# Designing a minibinder for a Nostoc WD40 repeat protein

The target is a WD40 repeat domain-containing protein from an unclassified Nostoc.

Target sequence: MWDSIESLAISPDGKILICGNYDGTIKLWSLEQGKLLHTWRDGSSSVLGLALSRDGKTLASSNEDSTIHIWQFK

Starting binder sequence: DPDFELEHLEFRLPGEGARRSAREILEVLRALLSSDDSSEEDIERYAEDIAEIIEAVPGETGDRVFRRLYQAFRAIAEARRQ

Structure prediction before any mutation:
Amino acid sequence: MWDSIESLAISPDGKILICGNYDGTIKLWSLEQGKLLHTWRDGSSSVLGLALSRDGKTLASSNEDSTIHIWQFK
Amino acid sequence: DPDFELEHLEFRLPGEGARRSAREILEVLRALLSSDDSSEEDIERYAEDIAEIIEAVPGETGDRVFRRLYQAFRAIAEARRQ
Repeated sequence: MWDSIESLAISPDGKILICGNYDGTIKLWSLEQGKLLHTWRDGSSSVLGLALSRDGKTLASSNEDSTIHIWQFK
Repeated sequence: DPDFELEHLEFRLPGEGARRSAREILEVLRALLSSDDSSEEDIERYAEDIAEIIEAVPGETGDRVFRRLYQAFRAIAEARRQ
């Protein structure tokens, strides 16, 4: 799908795709619009796992460097 | 942009096997995040799972990481119930 994707999460309603990349960035896509909504840096190492809450407001990640990140969208 | 605001918590796991432990903790988080109505019993069960994973990480650092993760778990569960 996209180059360098290491992990994926999709919302239960299928409208949001979140991609974790090998370079430590996370990209958030609207699947309805086919549009990249946001990109931000999770850390400096590969984003190996992602978990998105059912309401889409909380994202958890695990990274190659043994960190866990919890992001809360407002 | 006022519509995109992130609050962020970072948890660094120390010690040997920390990468595996981080992966296991993410799976506990996935279970919590996929549920809409975690009971107090469910929250305590998740906390016990986390404690077992962290007990493989010795010392004061493991205790501090557990306390911060437990607080985050409870905050997530409370927000979702309301």

All structures and binding outcomes here are computed, not measured.

## Step 1: E10A/F11P

In the binder's strand, E10 touches target H69, while F11 contacts target I68 and I70 and shares a backbone hydrogen bond with I68. When E10A/F11P is introduced, the predicted complex is far weaker. No reliable pose emerges. Proline lacks an amide hydrogen and probably disrupts strand pairing, though E10A may contribute.

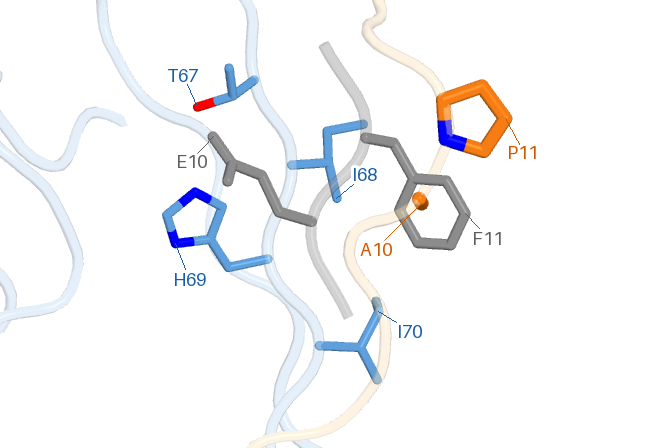
E10A/F11P near target H69 and I68, with old side chains gray, new ones orange and target residues blue. Throughout, dashed lines are the polar contacts of just the one model drawn; some don't hold up in repeat predictions, and the text doesn't count them.

## Step 2: L6A/I25V/I76V

Binder L6 lies against target W40, W71 and F73; the helical I25 and I76 meet target I68 and I70, respectively. Consider L6A/I25V/I76V, which worsens predicted binding. A6 keeps only F73, V25 retains I68, and V76 moves to target T58. Smaller side chains plausibly bury less hydrophobic surface.

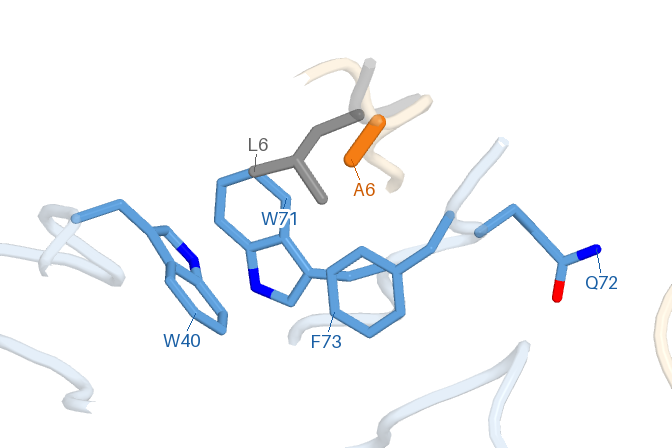
L6A beside target W40, W71 and F73.

## Step 3: E10H/F11A

Binder E10 rests on target H69, and F11 covers target I68 and I70. Compared with the working design, still the starting sequence, E10H/F11A shows inferior modelled binding. H10 meets target T67, while A11 only grazes target S66 and loses the backbone bond. The phenyl ring may help seat the strand, although neither change is isolated.

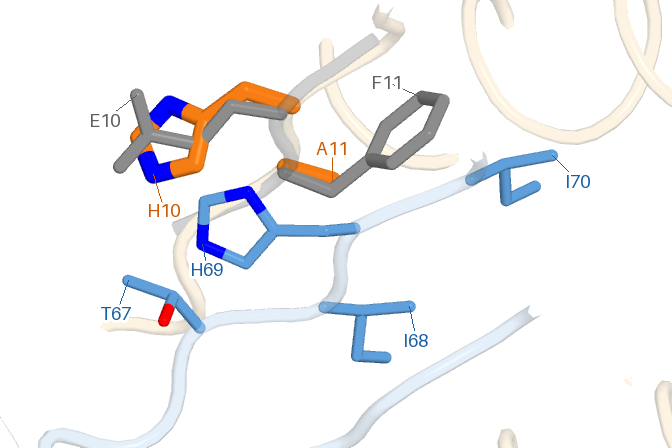
E10H/F11A along target T67 to I70.

## Step 4: L6W/H8I/A22D

Binder L6 contacts the target's aromatic patch, H8 hydrogen-bonds to target H69, and the helical A22 faces target S66 and I68. The L6W/H8I/A22D variant is predicted to be a much weaker binder than the working design. Its placement is uncertain; crowding, a lost hydrogen bond and a buried charge are all possible causes.

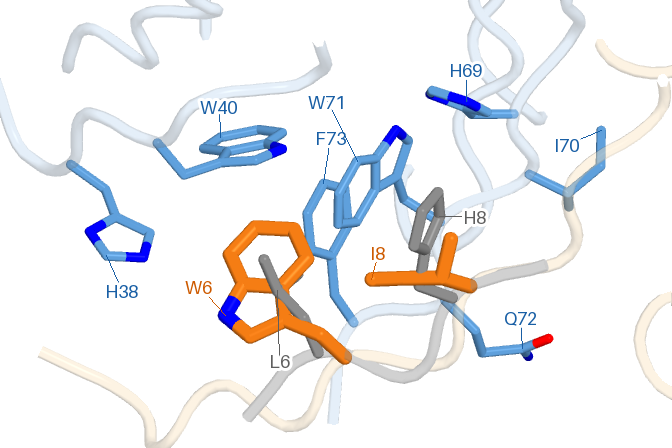
L6W/H8I near target W40, H69, W71 and F73.

## Step 5: P2L/R23Q

Neither P2, in the binder's opening loop, nor R23, in its first helix, steadily touches the target. Swap in P2L/R23Q and the binder ends up stronger in the prediction, becoming the working design. L2 brushes target H38, Q23 brushes target L48 and S62, and binder R19 now rests on L48. Such light contacts do not clearly explain the gain.

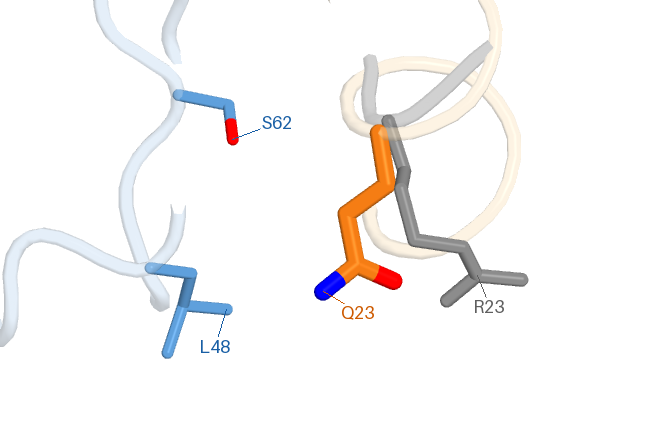
R23Q beside target L48 and S62.

## Step 6: D1S/L9Y

Binder D1 has no stable contact, while L9 pairs with target I70 through the backbone. Following D1S/L9Y, the binder is expected to bind more weakly. S1 stays free, and Y9 keeps the pairing while adding packing against I70. The contacts leave the loss unexplained.

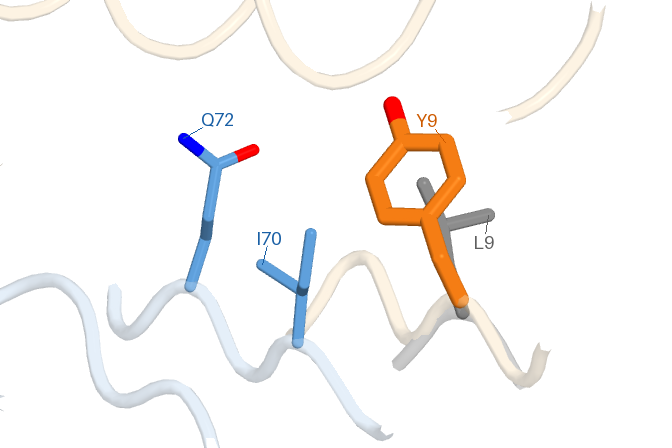
L9Y beside target I70 and Q72.

## Step 7: F4M/A22S

Binder F4 nestles against target H38, W40 and F73, and A22 against target S66 and I68. When F4M/A22S is introduced, the modelled complex is weaker. M4 trades W40 for target L28, while S22 keeps alanine's partners. Lost aromatic packing or a hydroxyl in a snug site could be responsible.

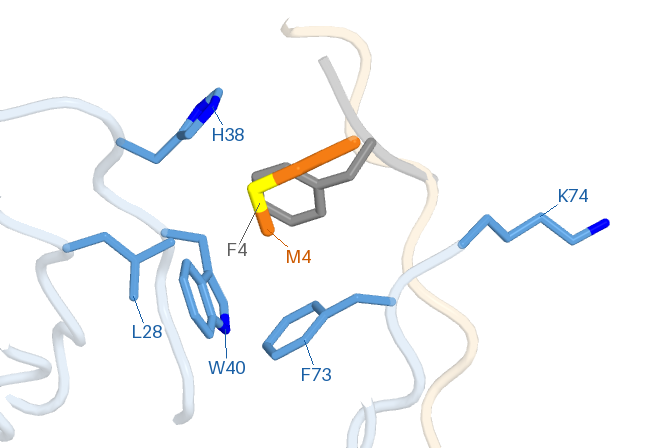
F4M among target L28, H38, W40 and F73.

## Step 8: L9I/R30Y

Binder L9 pairs with target I70; the helical R30 hydrogen-bonds to the backbone of target L50 and touches A51. Consider L9I/R30Y, which greatly worsens computed binding. I9 stays paired, and Y30 keeps A51 but loses the hydrogen bond. Arginine's long polar reach probably matters, though L9I may also cost something.

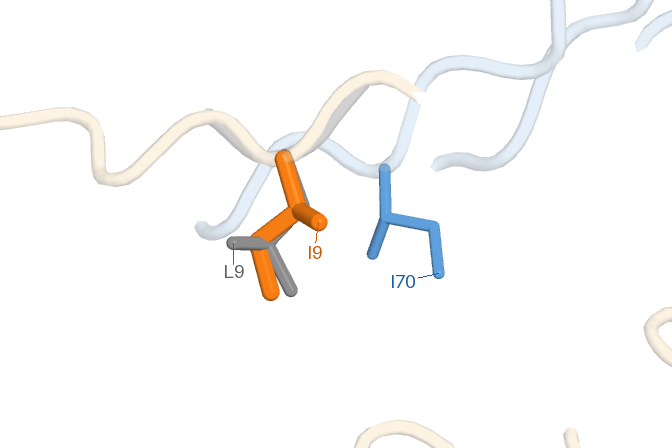
L9I beside target I70.

## Step 9: A22K/L33W

Binder A22 faces target S66 and I68; L33 fits against target A51, S53 and T58, with a backbone bond to R54. Set against the working design, A22K/L33W shows far inferior predicted binding. No dependable pose is found, perhaps because the larger side chains keep the helix from seating.

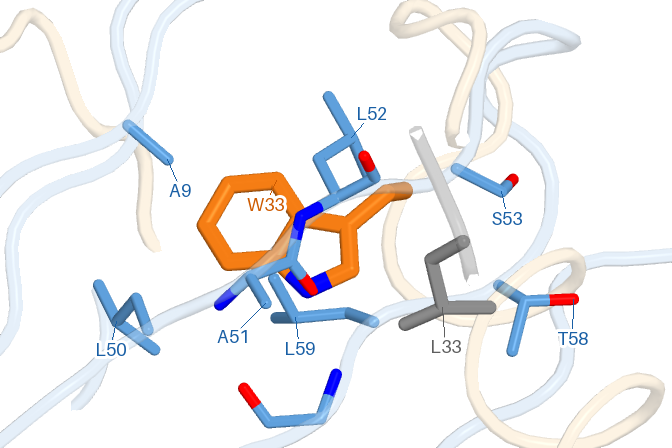
L33W overlaid on the earlier design's pose, near target A51, S53 and T58.

## Step 10: L6I/D36I

Binder L6 touches target W40, W71 and F73, while the loop residue D36 skims target R54. The L6I/D36I variant is modelled as a much weaker binder than the working design. I6 loses W40, and I36 lies against R54. Poorer aromatic coverage and removal of an acid near arginine may both contribute.

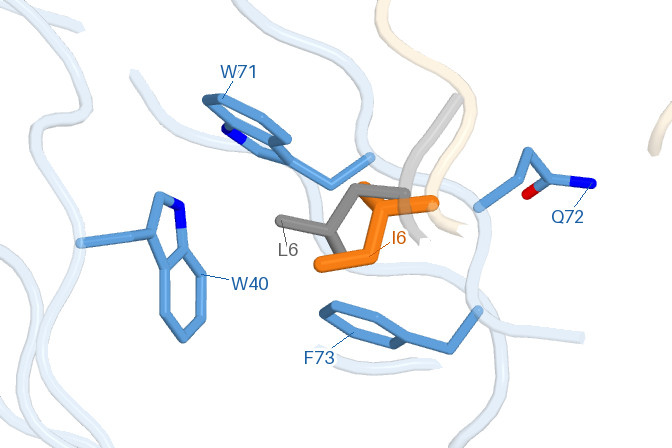
L6I beside target W40, W71 and F73.

## Step 11: E10N/A22Y/R30F

Binder E10 contacts target T67 and H69, A22 meets target S66 and I68, and R30 bonds to target L50. Swap in E10N/A22Y/R30F and predicted binding ends up far weaker. The pose is unresolved. Tyrosine may crowd position 22, and a phenyl ring cannot supply arginine's hydrogen bond.

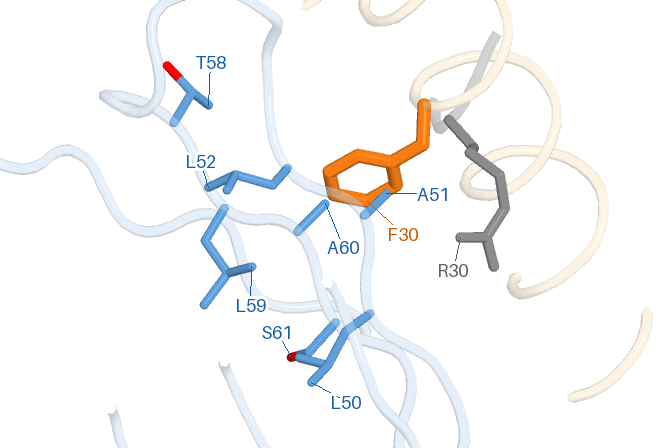
R30F overlaid on the earlier design's pose, near target L50 and A51.

## Step 12: A22K/L26F/L33I

Along the binder's helix, A22 touches target S66 and I68, L26 covers target G49 and A60 to S62, and L33 meets target A51, S53 and T58. Following A22K/L26F/L33I, the binder is computed to bind much more weakly. No trustworthy placement results, suggesting that this close-fitting face resists added bulk or altered shape.

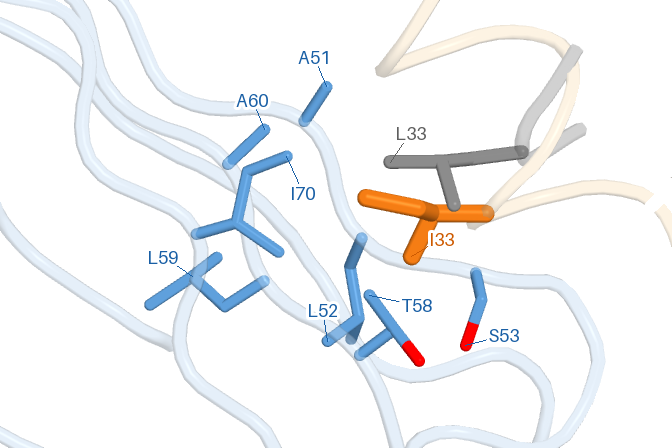
L33I overlaid on the earlier design's pose, near target A51, S53 and T58.

## Step 13: L2P/E5I/E7R

Binder L2 grazes target H38. E5 and E7 both touch target K74 and form backbone bonds with K74 and Q72, respectively. When L2P/E5I/E7R is introduced, the predicted complex is tighter, and this becomes the working design.

The restored P2 meets target W40, I5 covers target W71 and F73, and R7 stays paired with Q72 while packing against it. Binder L6 leaves the aromatic patch to pair with Q72, and F4 takes over the K74 backbone bond. The segment appears to shift register, which may improve pairing while isoleucine shields the aromatic rings.

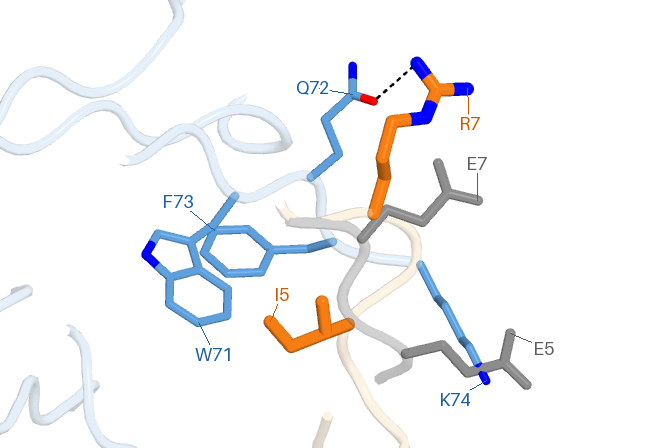
E5I/E7R along target W71 to K74.

## Step 14: F4I/L6I

Binder F4 contacts target H38, W40 and F73, while L6 now lies along target Q72 and K74. Consider F4I/L6I, which leaves predicted binding about the same and is not kept. I4 loses W40, but binder I5 picks it up, possibly compensating. I6 adds packing against Q72 and F73; the shifted position may tolerate isoleucine better than in step 10.

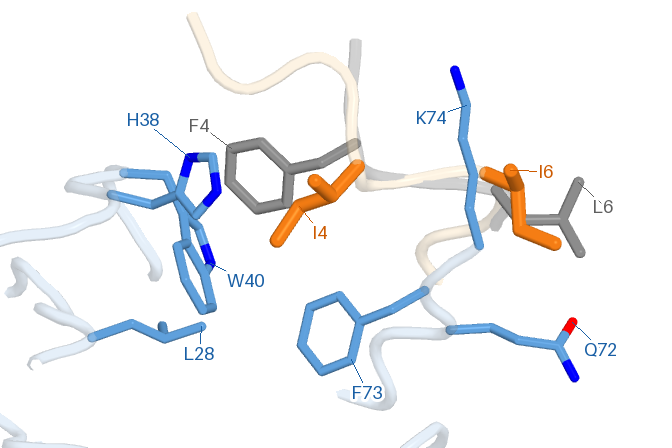
F4I/L6I near target H38, W40, F73 and K74.

## Step 15: L9I/L33I

Binder L9 pairs with target I70, and L33 contacts target A51, S53, T58 and the R54 backbone. Compared with the working design, L9I/L33I shows inferior computed binding. I9 stays paired, whereas I33 gains target L52 but loses T58 and the R54 bond. Branching near the backbone may fit poorly at either position.

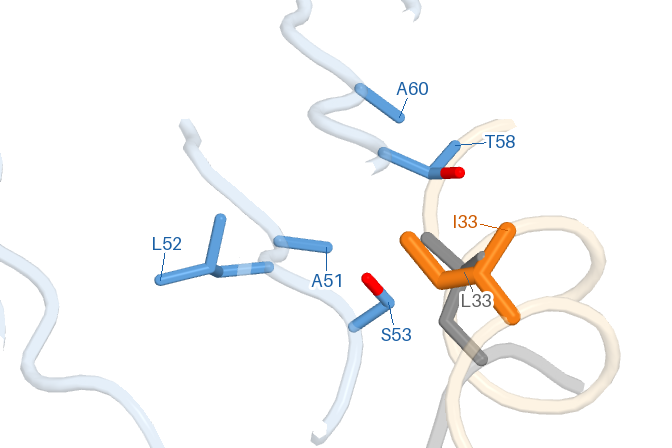
L33I among target A51, L52, S53 and T58.

## Step 16: L33N/D36Q

Binder L33 sits against target A51, S53 and T58, and D36 forms a salt bridge with target R54. The L33N/D36Q variant is predicted to be a far weaker binder than the working design. N33 hydrogen-bonds to the backbone of target L52 but leaves A51 and T58, and Q36 only brushes R54. New polar bonds apparently cannot repay the lost packing and charge pairing.

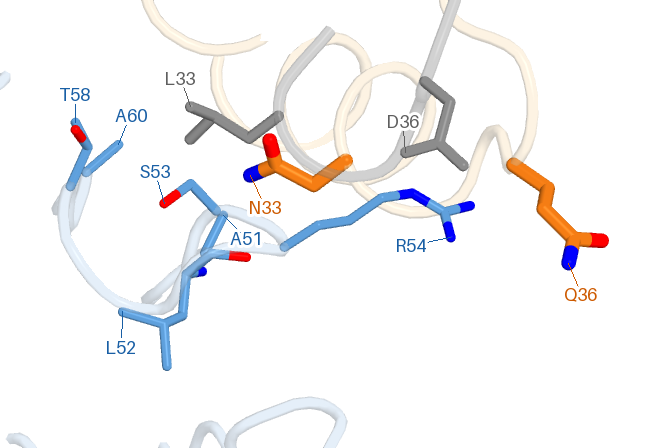
L33N/D36Q near target A51, L52, R54 and T58.

## Step 17: L9I/F11Q/L26I

Binder L9 pairs with target I70, F11 covers target I68 and I70, and L26 lies over target G49 and A60 to S62. Swap in L9I/F11Q/L26I and modelled binding ends up much weaker. No convincing pose remains. Glutamine probably suits the target's isoleucines poorly, and the altered branching may add to the damage.

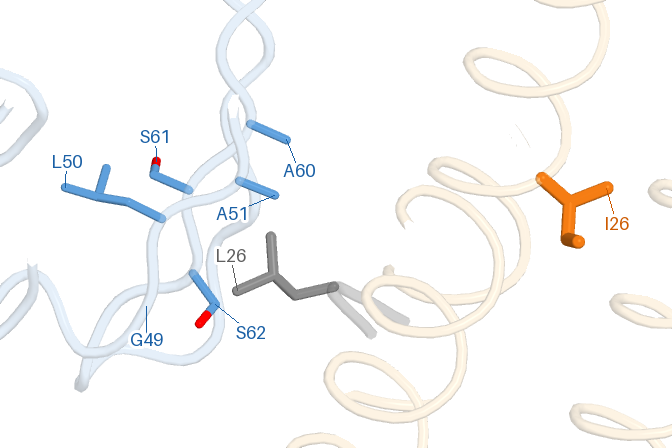
L26I overlaid on the earlier design's pose, near target G49, A60, S61 and S62.

## Step 18: D1S/R7N

Binder D1 lightly touches target W71, while R7 pairs with and rests against target Q72. Following D1S/R7N, the binder is predicted to bind more strongly, and both changes are kept. S1 has no lasting contact, while N7 adds a side-chain hydrogen bond to Q72. This amide pairing is a plausible reason, although D1S may contribute.

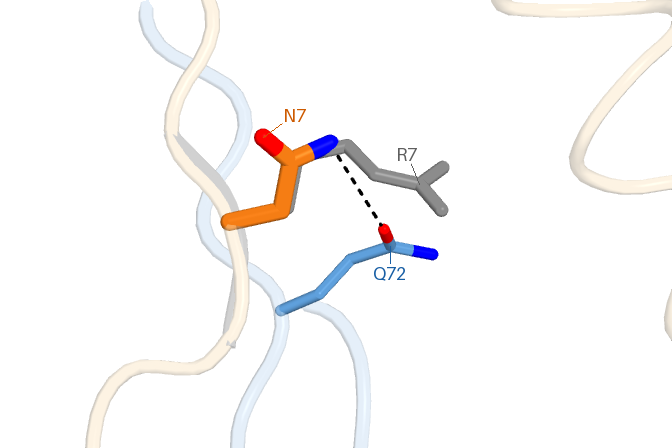
R7N beside target Q72.

## What the target wants from a binder

The best design comes from step 18 and carries D1S/E5I/E7N/R23Q relative to the start. Its predicted binding is far better, with a confidently modelled interface.

Final binder sequence: SPDFILNHLEFRLPGEGARRSAQEILEVLRALLSSDDSSEEDIERYAEDIAEIIEAVPGETGDRVFRRLYQAFRAIAEARRQ

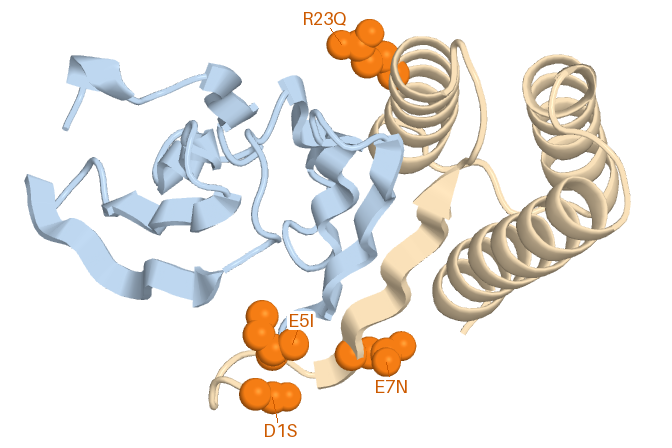
The final complex, with the target pale blue, the binder pale orange and side chains that differ from the start as orange spheres.

The predictions favor a binder whose backbone pairs along target S66 to K74. Hydrophobic residues at binder positions 4 and 5 cover the target's aromatic patch, N7 offers an amide to target Q72, and F11 covers target I68 and I70. Binder H8 hydrogen-bonds to target H69, while R12 and R19 form salt bridges with target D65 and E64.

On the binder's helix, they favor a small alanine at 22, leucines at 26 and 33, and an arginine at 30 that reaches the target backbone. They disfavor proline, alanine or glutamine at 11, bulk or charge at 22, aromatic rings at 30, and the replacements tried for L9 and L33. Because the changes always come in groups, each preference remains an inference.